Varying a nanobody against a Mesonia response regulator

The target is a response regulator receiver domain-containing protein from Mesonia.

Target sequence: MKICIIDDDKIYQLLMRKLISKIDANITVKVFCNGEDAFNFYKENTCTSEIILLDINMPKMNGWKFLDNIEEKKFKNSKIYLTTSSIAYSDKEKAKKYSIIEDYLVKPLTKEKIRELIKPYII

Starting nanobody, numbered sequentially along the chain: QLQLVESGGGLVQAGGSLRLSCTASGSADLMGWFRQGPGKEREFVAVIFVRSGYTYYVDSVKGRFTISRDNAKNTLYLQMNSLKSEDTAVYYCAAETPSSTDLFAYWGKGTRVTVSS

Computed backbone of the complex, before any changes:
Amino acid sequence: MKICIIDDDKIYQLLMRKLISKIDANITVKVFCNGEDAFNFYKENTCTSEIILLDINMPKMNGWKFLDNIEEKKFKNSKIYLTTSSIAYSDKEKAKKYSIIEDYLVKPLTKEKIRELIKPYII
Amino acid sequence: QLQLVESGGGLVQAGGSLRLSCTASGSADLMGWFRQGPGKEREFVAVIFVRSGYTYYVDSVKGRFTISRDNAKNTLYLQMNSLKSEDTAVYYCAAETPSSTDLFAYWGKGTRVTVSS
Repeated sequence: MKICIIDDDKIYQLLMRKLISKIDANITVKVFCNGEDAFNFYKENTCTSEIILLDINMPKMNGWKFLDNIEEKKFKNSKIYLTTSSIAYSDKEKAKKYSIIEDYLVKPLTKEKIRELIKPYII
Repeated sequence: QLQLVESGGGLVQAGGSLRLSCTASGSADLMGWFRQGPGKEREFVAVIFVRSGYTYYVDSVKGRFTISRDNAKNTLYLQMNSLKSEDTAVYYCAAETPSSTDLFAYWGKGTRVTVSS
């Protein structure tokens, strides 16, 4: 399986890749350091990642702008999770307006949360 | 088996500072601090990648807490400034080694921090 991380925090990305590798070394991790690079890639390519961890606060193109501009049909086989460093009520309510968003999660994700997300794909 | 021993906890007034230490008995790749407040689940505070020195913090402590390490002494530190009552907790040192199958397989027994108003 493949997990895509769209997050400008390179240290968070490193922590998440290390955690994912400890859980299952066969999981492929694809990373983008901002929303604009991810958007430009998915303009030309259908998403093959089963899970997308999308940060809200990014330079150039934030997570909301990314969601507003993507073609949702290219992600129909993906579960998109919004991630944030702190929960804001307004962000939580805004996330409900996006049917493509599976859930809204606080960083860093725990080992238990990641195991829960991948369980349908790993046996 | 890696042993971790915390020290430096105590009573401090709000707005004050405290420095926690954690001495490790061996090498680690990743070391970090967690805390458990009264009636709460253990939560992540900060982590350092031992070789690179990269750090990551929970948002509630950014700008107030600094994680660091003395490689020669095999000792992890947490400098806690501008302490708030919400920081009252037992603080745990945690570590990962190349051979461990878990991100944080080794834990200290904790050191208590109490922040009074």

All structures and binding outcomes here come from computer predictions, and none is measured in the lab.

What does Y54G do to predicted binding? It reduces it. In the starting nanobody, our first working design, Y54 rests against the target's I11 and L14. Glycine removes the ring that covers these hydrophobic helix residues, and the mutant has no reliable placement on the target.

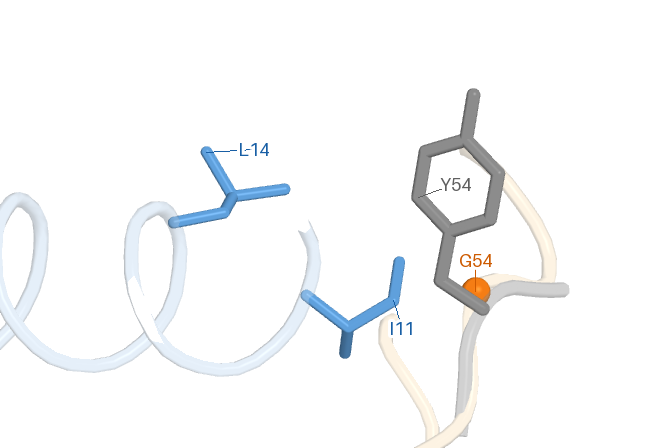
Y54G beside target I11 and L14, with the old side chain in gray, the new residue in orange and the target's residues in blue. Each close-up shows one of several predicted models, with close polar atoms joined by dashes; the discussion ignores those that don't recur across predictions.

Is modelled binding enhanced by L30Y? No, it is diminished. The nanobody's L30 lies against target K18, whose long carbon stem makes a good partner for leucine. Tyrosine may be too bulky here, though the mutant's position is too uncertain to show a clash.

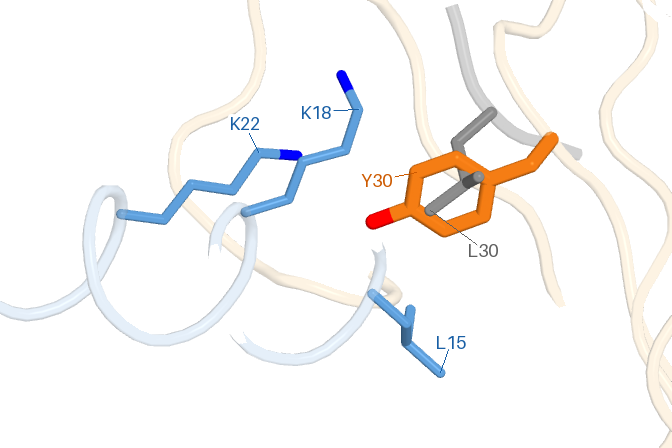
L30Y with target L15, K18 and K22.

Suppose the budget covers only mutants expected to bind better. Does T101E qualify? It doesn't; predicted binding goes down. The nanobody's T101 only grazes target K22. A glutamate near a lysine sounds attractive, but no convincing complex emerges, and the light original contact doesn't explain the loss.

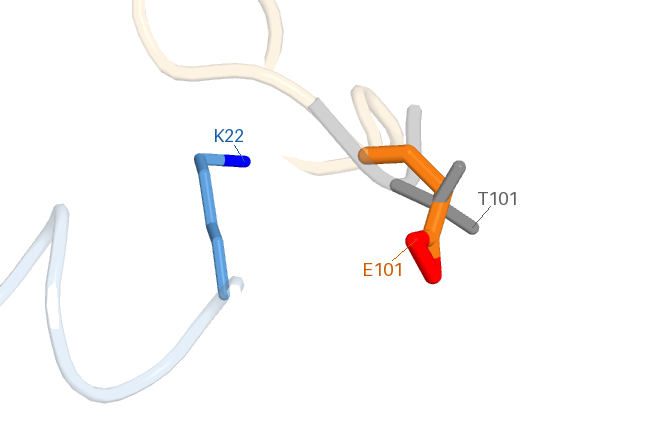
T101E near target K22.

Which is predicted to bind more strongly, S100D or the working design? The working design. The nanobody's S100 has a backbone hydrogen bond with target K22, while the mutant's contacts are uncertain. Aspartate could in principle keep such a bond, so it may instead disturb the shape of the loop.

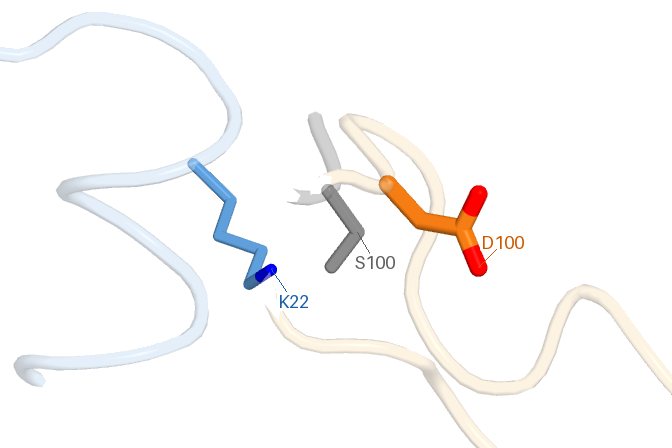
S100D near target K22.

Is the Y56N mutant expected to bind more tightly than the working design? No, less tightly. The nanobody's Y56 nestles among target D9, Y12, L15 and P108, spanning helix and loop residues. The mutant cannot be placed with confidence, plausibly because a small, polar asparagine cannot cover the same surface.

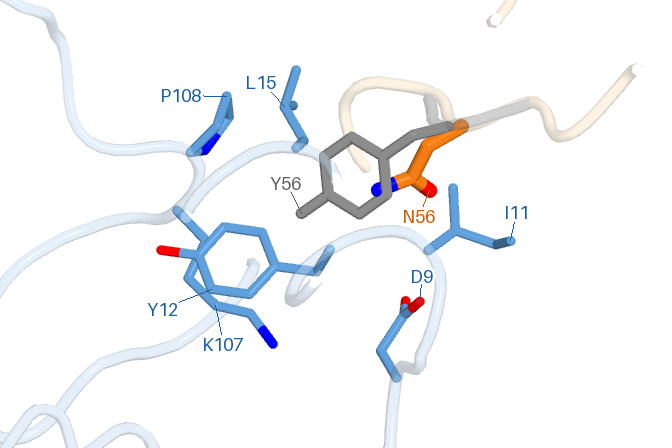
Y56N laid onto the working design's pose, with target D9, Y12, L15 and P108.

Would F104Y help or hurt the modelled interaction? It helps. The nanobody's F104 has no consistent contact with the target, whereas tyrosine just brushes target L15. The added hydroxyl may suit a partly exposed position or steady the loop, but so faint a contact doesn't establish the reason. F104Y joins the working design.

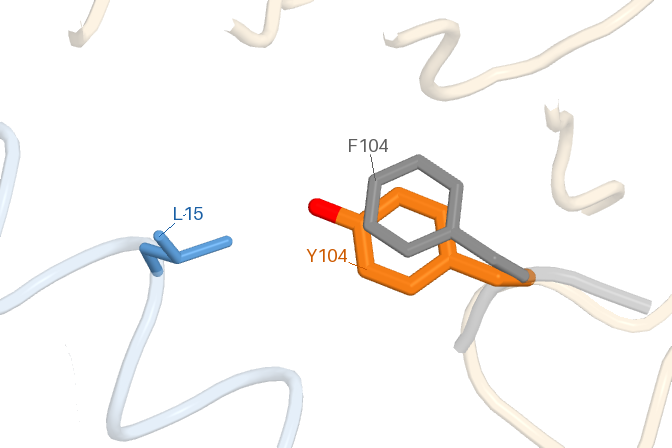
F104Y near target L15.

What is the predicted outcome of F49W? A large reduction in binding. The nanobody's F49 sits against target L14 and L15, a natural match of a nonpolar ring with leucines. Tryptophan leaves the binding arrangement unresolved, which suggests that its larger ring doesn't fit the space.

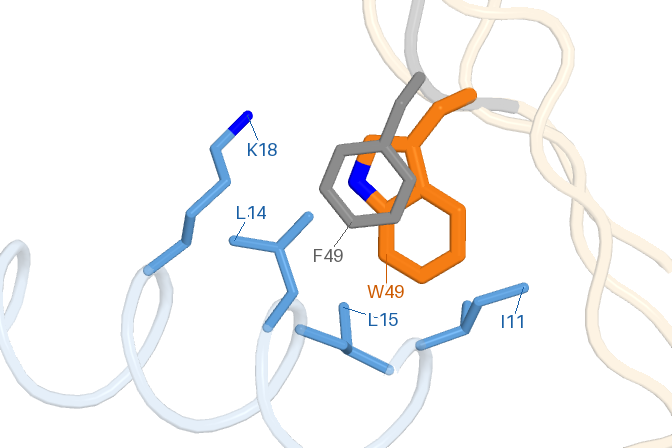
F49W with target I11, L14, L15 and K18.

Does D29I enhance computed binding? No, it sharply diminishes it. The nanobody's D29 forms a salt bridge with target K18, which isoleucine cannot do, and the mutant finds no dependable pose. The cost could come from the lost charge or from putting a branched hydrophobic residue into this loop.

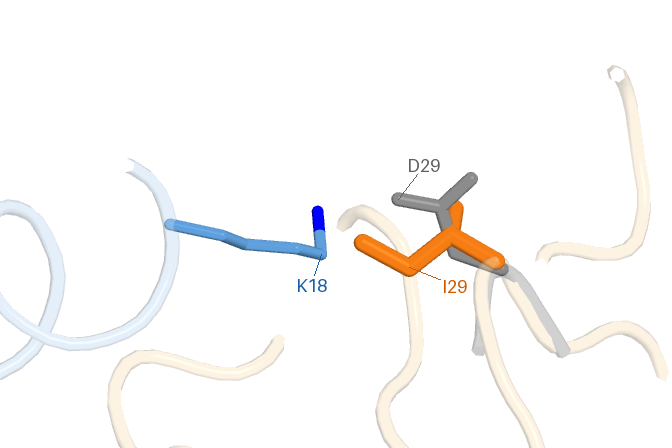
D29I laid onto the working design's pose, beside target K18.

Does E96Y earn a place in a budget reserved for improvements? It doesn't; predicted binding falls steeply. The nanobody's E96 makes salt bridges with target K18 and K22 and also leans on K22. With tyrosine, the complex becomes uncertain. A bulky neutral ring is probably a poor substitute for a negative charge between these lysines.

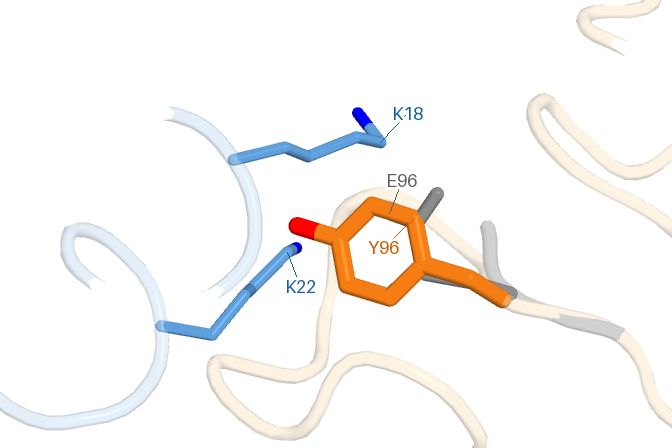
E96Y laid onto the working design's pose, with target K18 and K22.

How does Y54G rank against the working design now that F104Y is present? The mutant is predicted to bind more strongly. Here the nanobody's Y54 rests only on target I11, and glycine keeps just a trace of that contact. Elsewhere, nanobody E96 gains packing against target K18, and nanobody L103 against target L15.

Removing the ring may let the rest of the binding face settle closer. The same change was unfavorable with F104, so its effect depends on the surrounding sequence. Y54G is carried forward alongside F104Y.

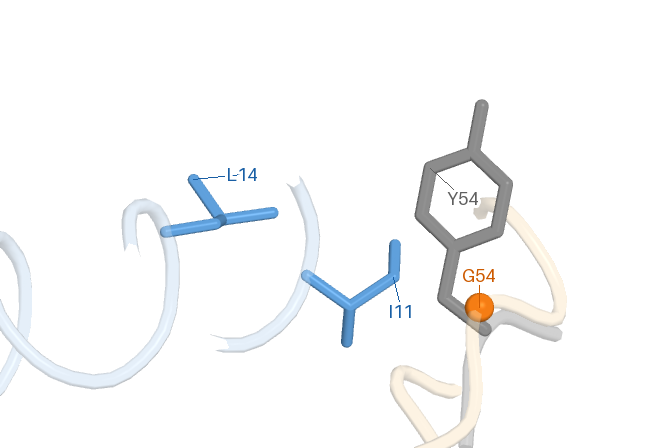
Y54G with target I11 and L14.

Does Y104D bind more tightly than the working design in the prediction? No, far less tightly. The nanobody's Y104 only skims target L15, yet aspartate leaves no trustworthy pose. Both phenylalanine and tyrosine support a defined interface, so the ring may brace the nanobody's own loop.

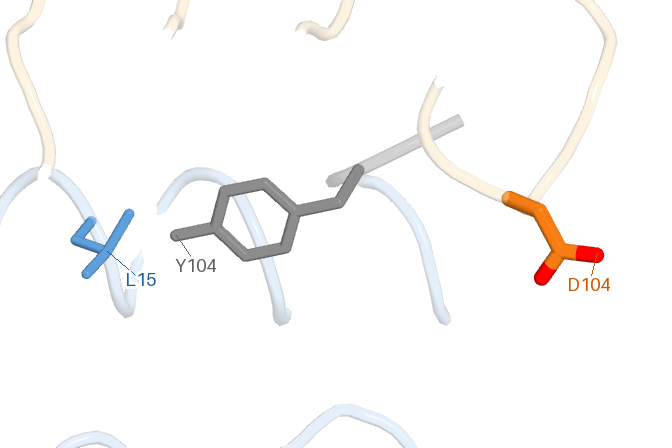
Y104D laid onto the working design's pose, near target L15.

Would F49W help or hurt with glycine now at nanobody position 54? It again hurts predicted binding badly. The nanobody's F49 now contacts target I11 as well as L14 and L15, while the tryptophan mutant still lacks a clear placement. Removing the nearby tyrosine apparently doesn't make a larger ring acceptable.

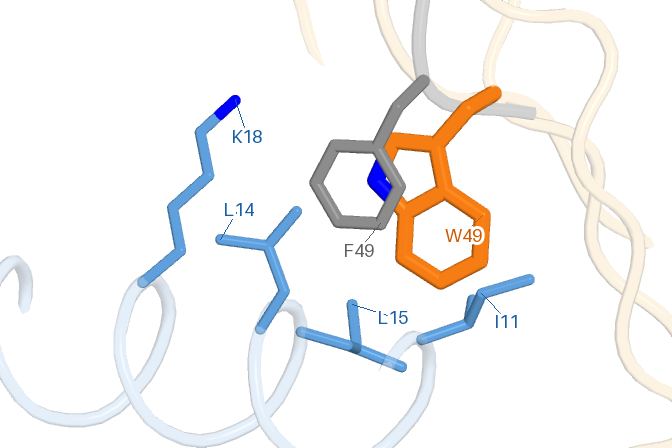
F49W among target I11, L14, L15 and K18.

What happens to modelled binding with Y56L? It drops a long way. The nanobody's Y56 fits against target D9, Y12 and P108, and with leucine the complex is poorly defined. Since asparagine also loses ground, the site seems to favor a broad aromatic face over a smaller side chain of either polarity.

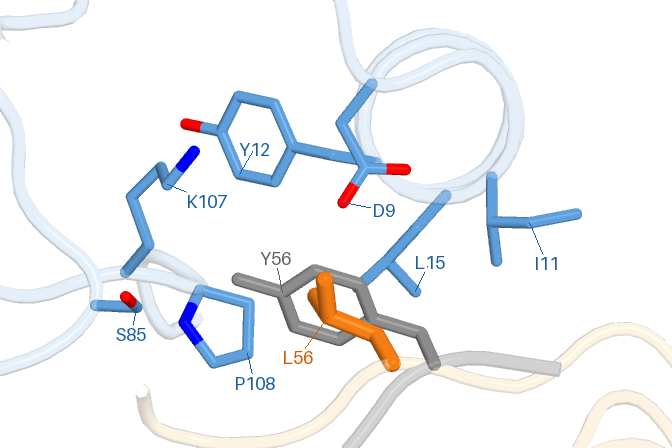
Y56L with target residues including D9, Y12, L15 and P108.

Is predicted binding enhanced by T97D? Yes, it is. The nanobody's T97 makes only glancing contact with target K22 in the working design, whereas D97 has a backbone hydrogen bond with it. Nanobody F49 also gains contact with target K18. In exchange, nanobody D29 loses its salt bridge to target K18, and nanobody L103 its packing against target L15.

A negative charge may suit this lysine-rich patch, although D97 shows no salt bridge of its own. T97D enters the working design.

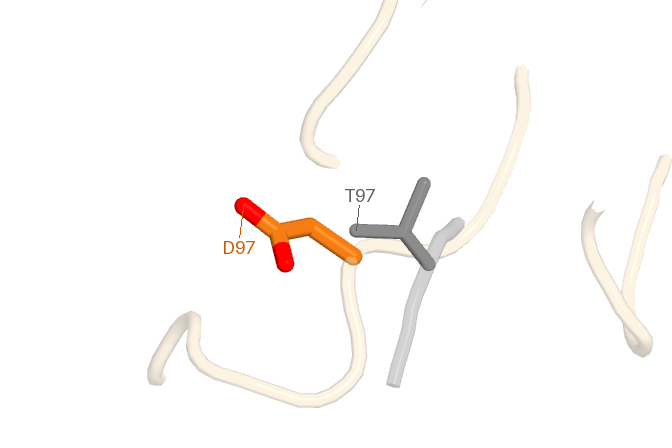
A close-up of T97D in the nanobody.

If only gains in binding are worth paying for, does Y56V make the cut? No; predicted binding goes down sharply. Nanobody V56 still meets target Y12, but trades tyrosine's contacts with target D9 and P108 for I11 and L15. Farther away, nanobody E96 loses its packing against target K18 and K22 and its salt bridge to K22. The short valine seems unable to reach the target's loops, and the whole interface may shift as a result.

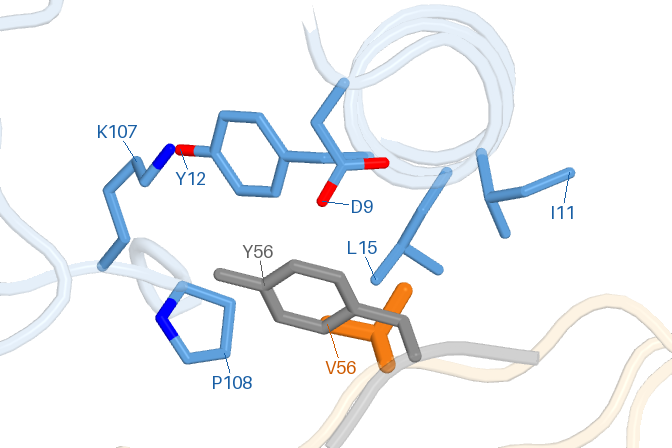
Y56V with target D9, I11, Y12, L15, K107 and P108.

Between P98D and the working design, which is the stronger predicted binder? Neither; they look about equivalent. Proline and aspartate at nanobody position 98 both scarcely reach target K22, so the added charge apparently finds no useful partner. The working design keeps P98.

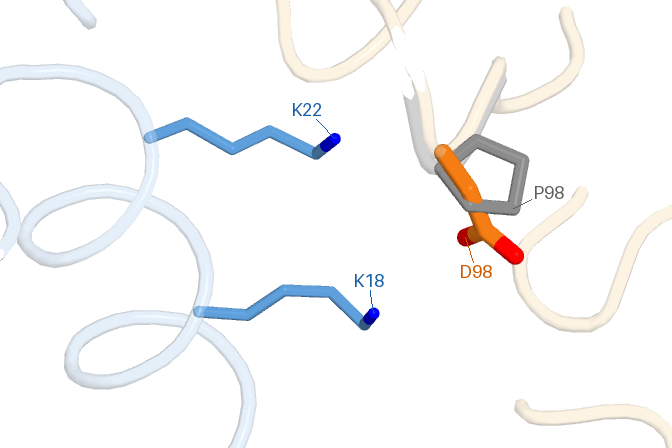
P98D near target K18 and K22.

Is G54P expected to hold the target more tightly than the working design does? No, much less tightly. Proline presses against target I11, which glycine hardly reaches, and nanobody T101 gains a hydrogen bond to target K111. However, nanobody F49 loses contact with target I11 and K18, and nanobody E96 loses its packing against K18. Proline's rigid backbone may distort the turn, at the expense of more valuable contacts.

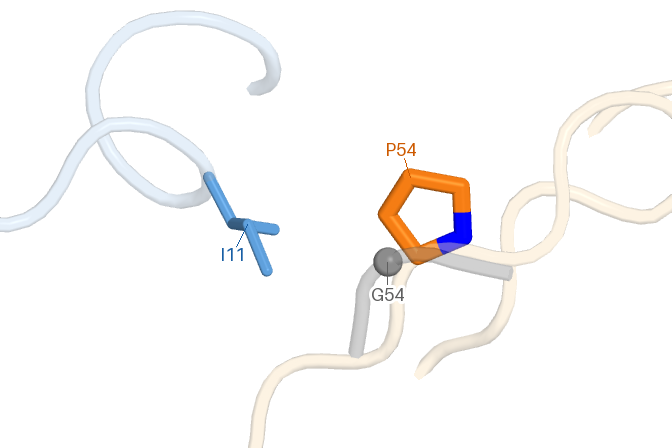
G54P beside target I11.

Would G54L help or hurt the computed interaction? It hurts. Leucine also makes fuller contact with target I11, and nanobody F49 again loses target I11 and K18. Nanobody L30 switches from target L15 to K18, while nanobody V47 picks up L15. Together with proline, this suggests that a side chain at position 54 competes with F49 in this background.

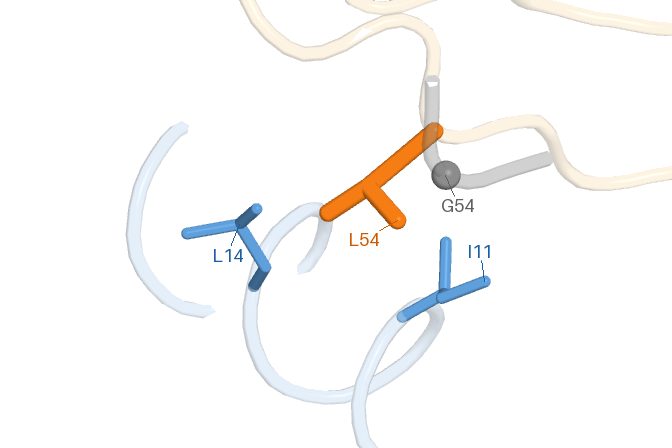
G54L with target I11 and L14.

What is the expected effect of L103E on binding? A reduction. The nanobody's L103 lies against target K18, L19 and K22, and glutamate retains only L19. It forms no salt bridge with either lysine, and new contacts from nanobody V47 and Y56 to target L15 don't make up the difference. This position probably meets the lysines' carbon stems, which suit leucine better.

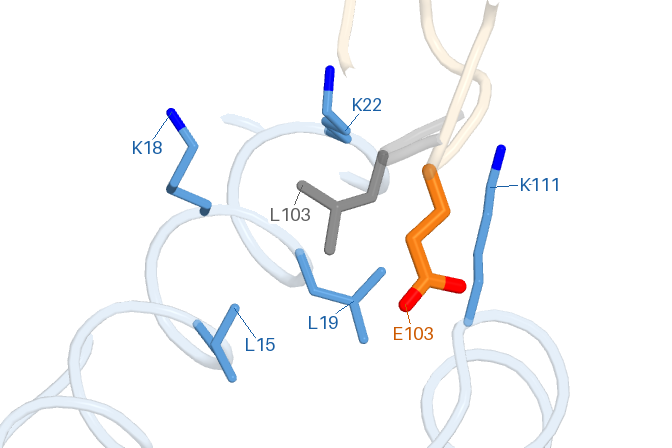
L103E with target L15, K18, L19, K22 and K111.

The best design of the series combines Y54G, T97D and F104Y. Its predicted binding is far better than that of the starting nanobody, and its interface is modelled with confidence.

Final sequence: QLQLVESGGGLVQAGGSLRLSCTASGSADLMGWFRQGPGKEREFVAVIFVRSGGTYYVDSVKGRFTISRDNAKNTLYLQMNSLKSEDTAVYYCAAEDPSSTDLYAYWGKGTRVTVSS

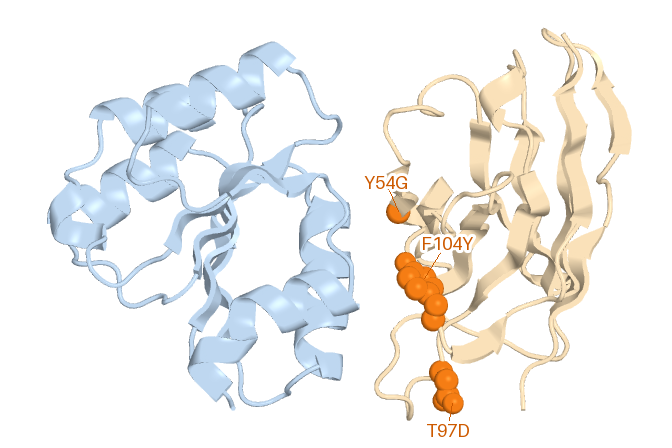
The final complex, with the target in pale blue, the nanobody in pale orange and the changes Y54G, T97D and F104Y as orange spheres.

Against this target, the predictions favor closely fitted hydrophobic contacts along the helix that carries I11, Y12, L14 and L15. The nanobody's F49 covers target I11, L14, L15 and K18, while its Y56 links target Y12 to the loop residues D9 and P108. Around them, nanobody L30 meets target L15, and nanobody L103 covers target K18, L19 and K22. Nanobody F44 rests on target P108 and nanobody D59 on target S85 and S86, though neither is varied here.

For the target's lysines, the predictions favor well-placed acids and backbone hydrogen bonds. Nanobody E96 pairs with target K18 and K22, and nanobody D102 with target K111. Backbone hydrogen bonds join nanobody D97 and S100 to target K22, and nanobody T101 to target K111. Being near a lysine is not enough for an acid to help: it is neutral at nanobody position 98 and unfavorable at 100, 101 and 103.

At the edges of the nanobody's binding face, the predictions favor tyrosine at 104 and, once that is present, glycine at 54. They argue against tyrosine at 30, tryptophan at 49, smaller side chains at 56, aspartate at 104, and trading the acids at 29 and 96 for bulky neutral residues.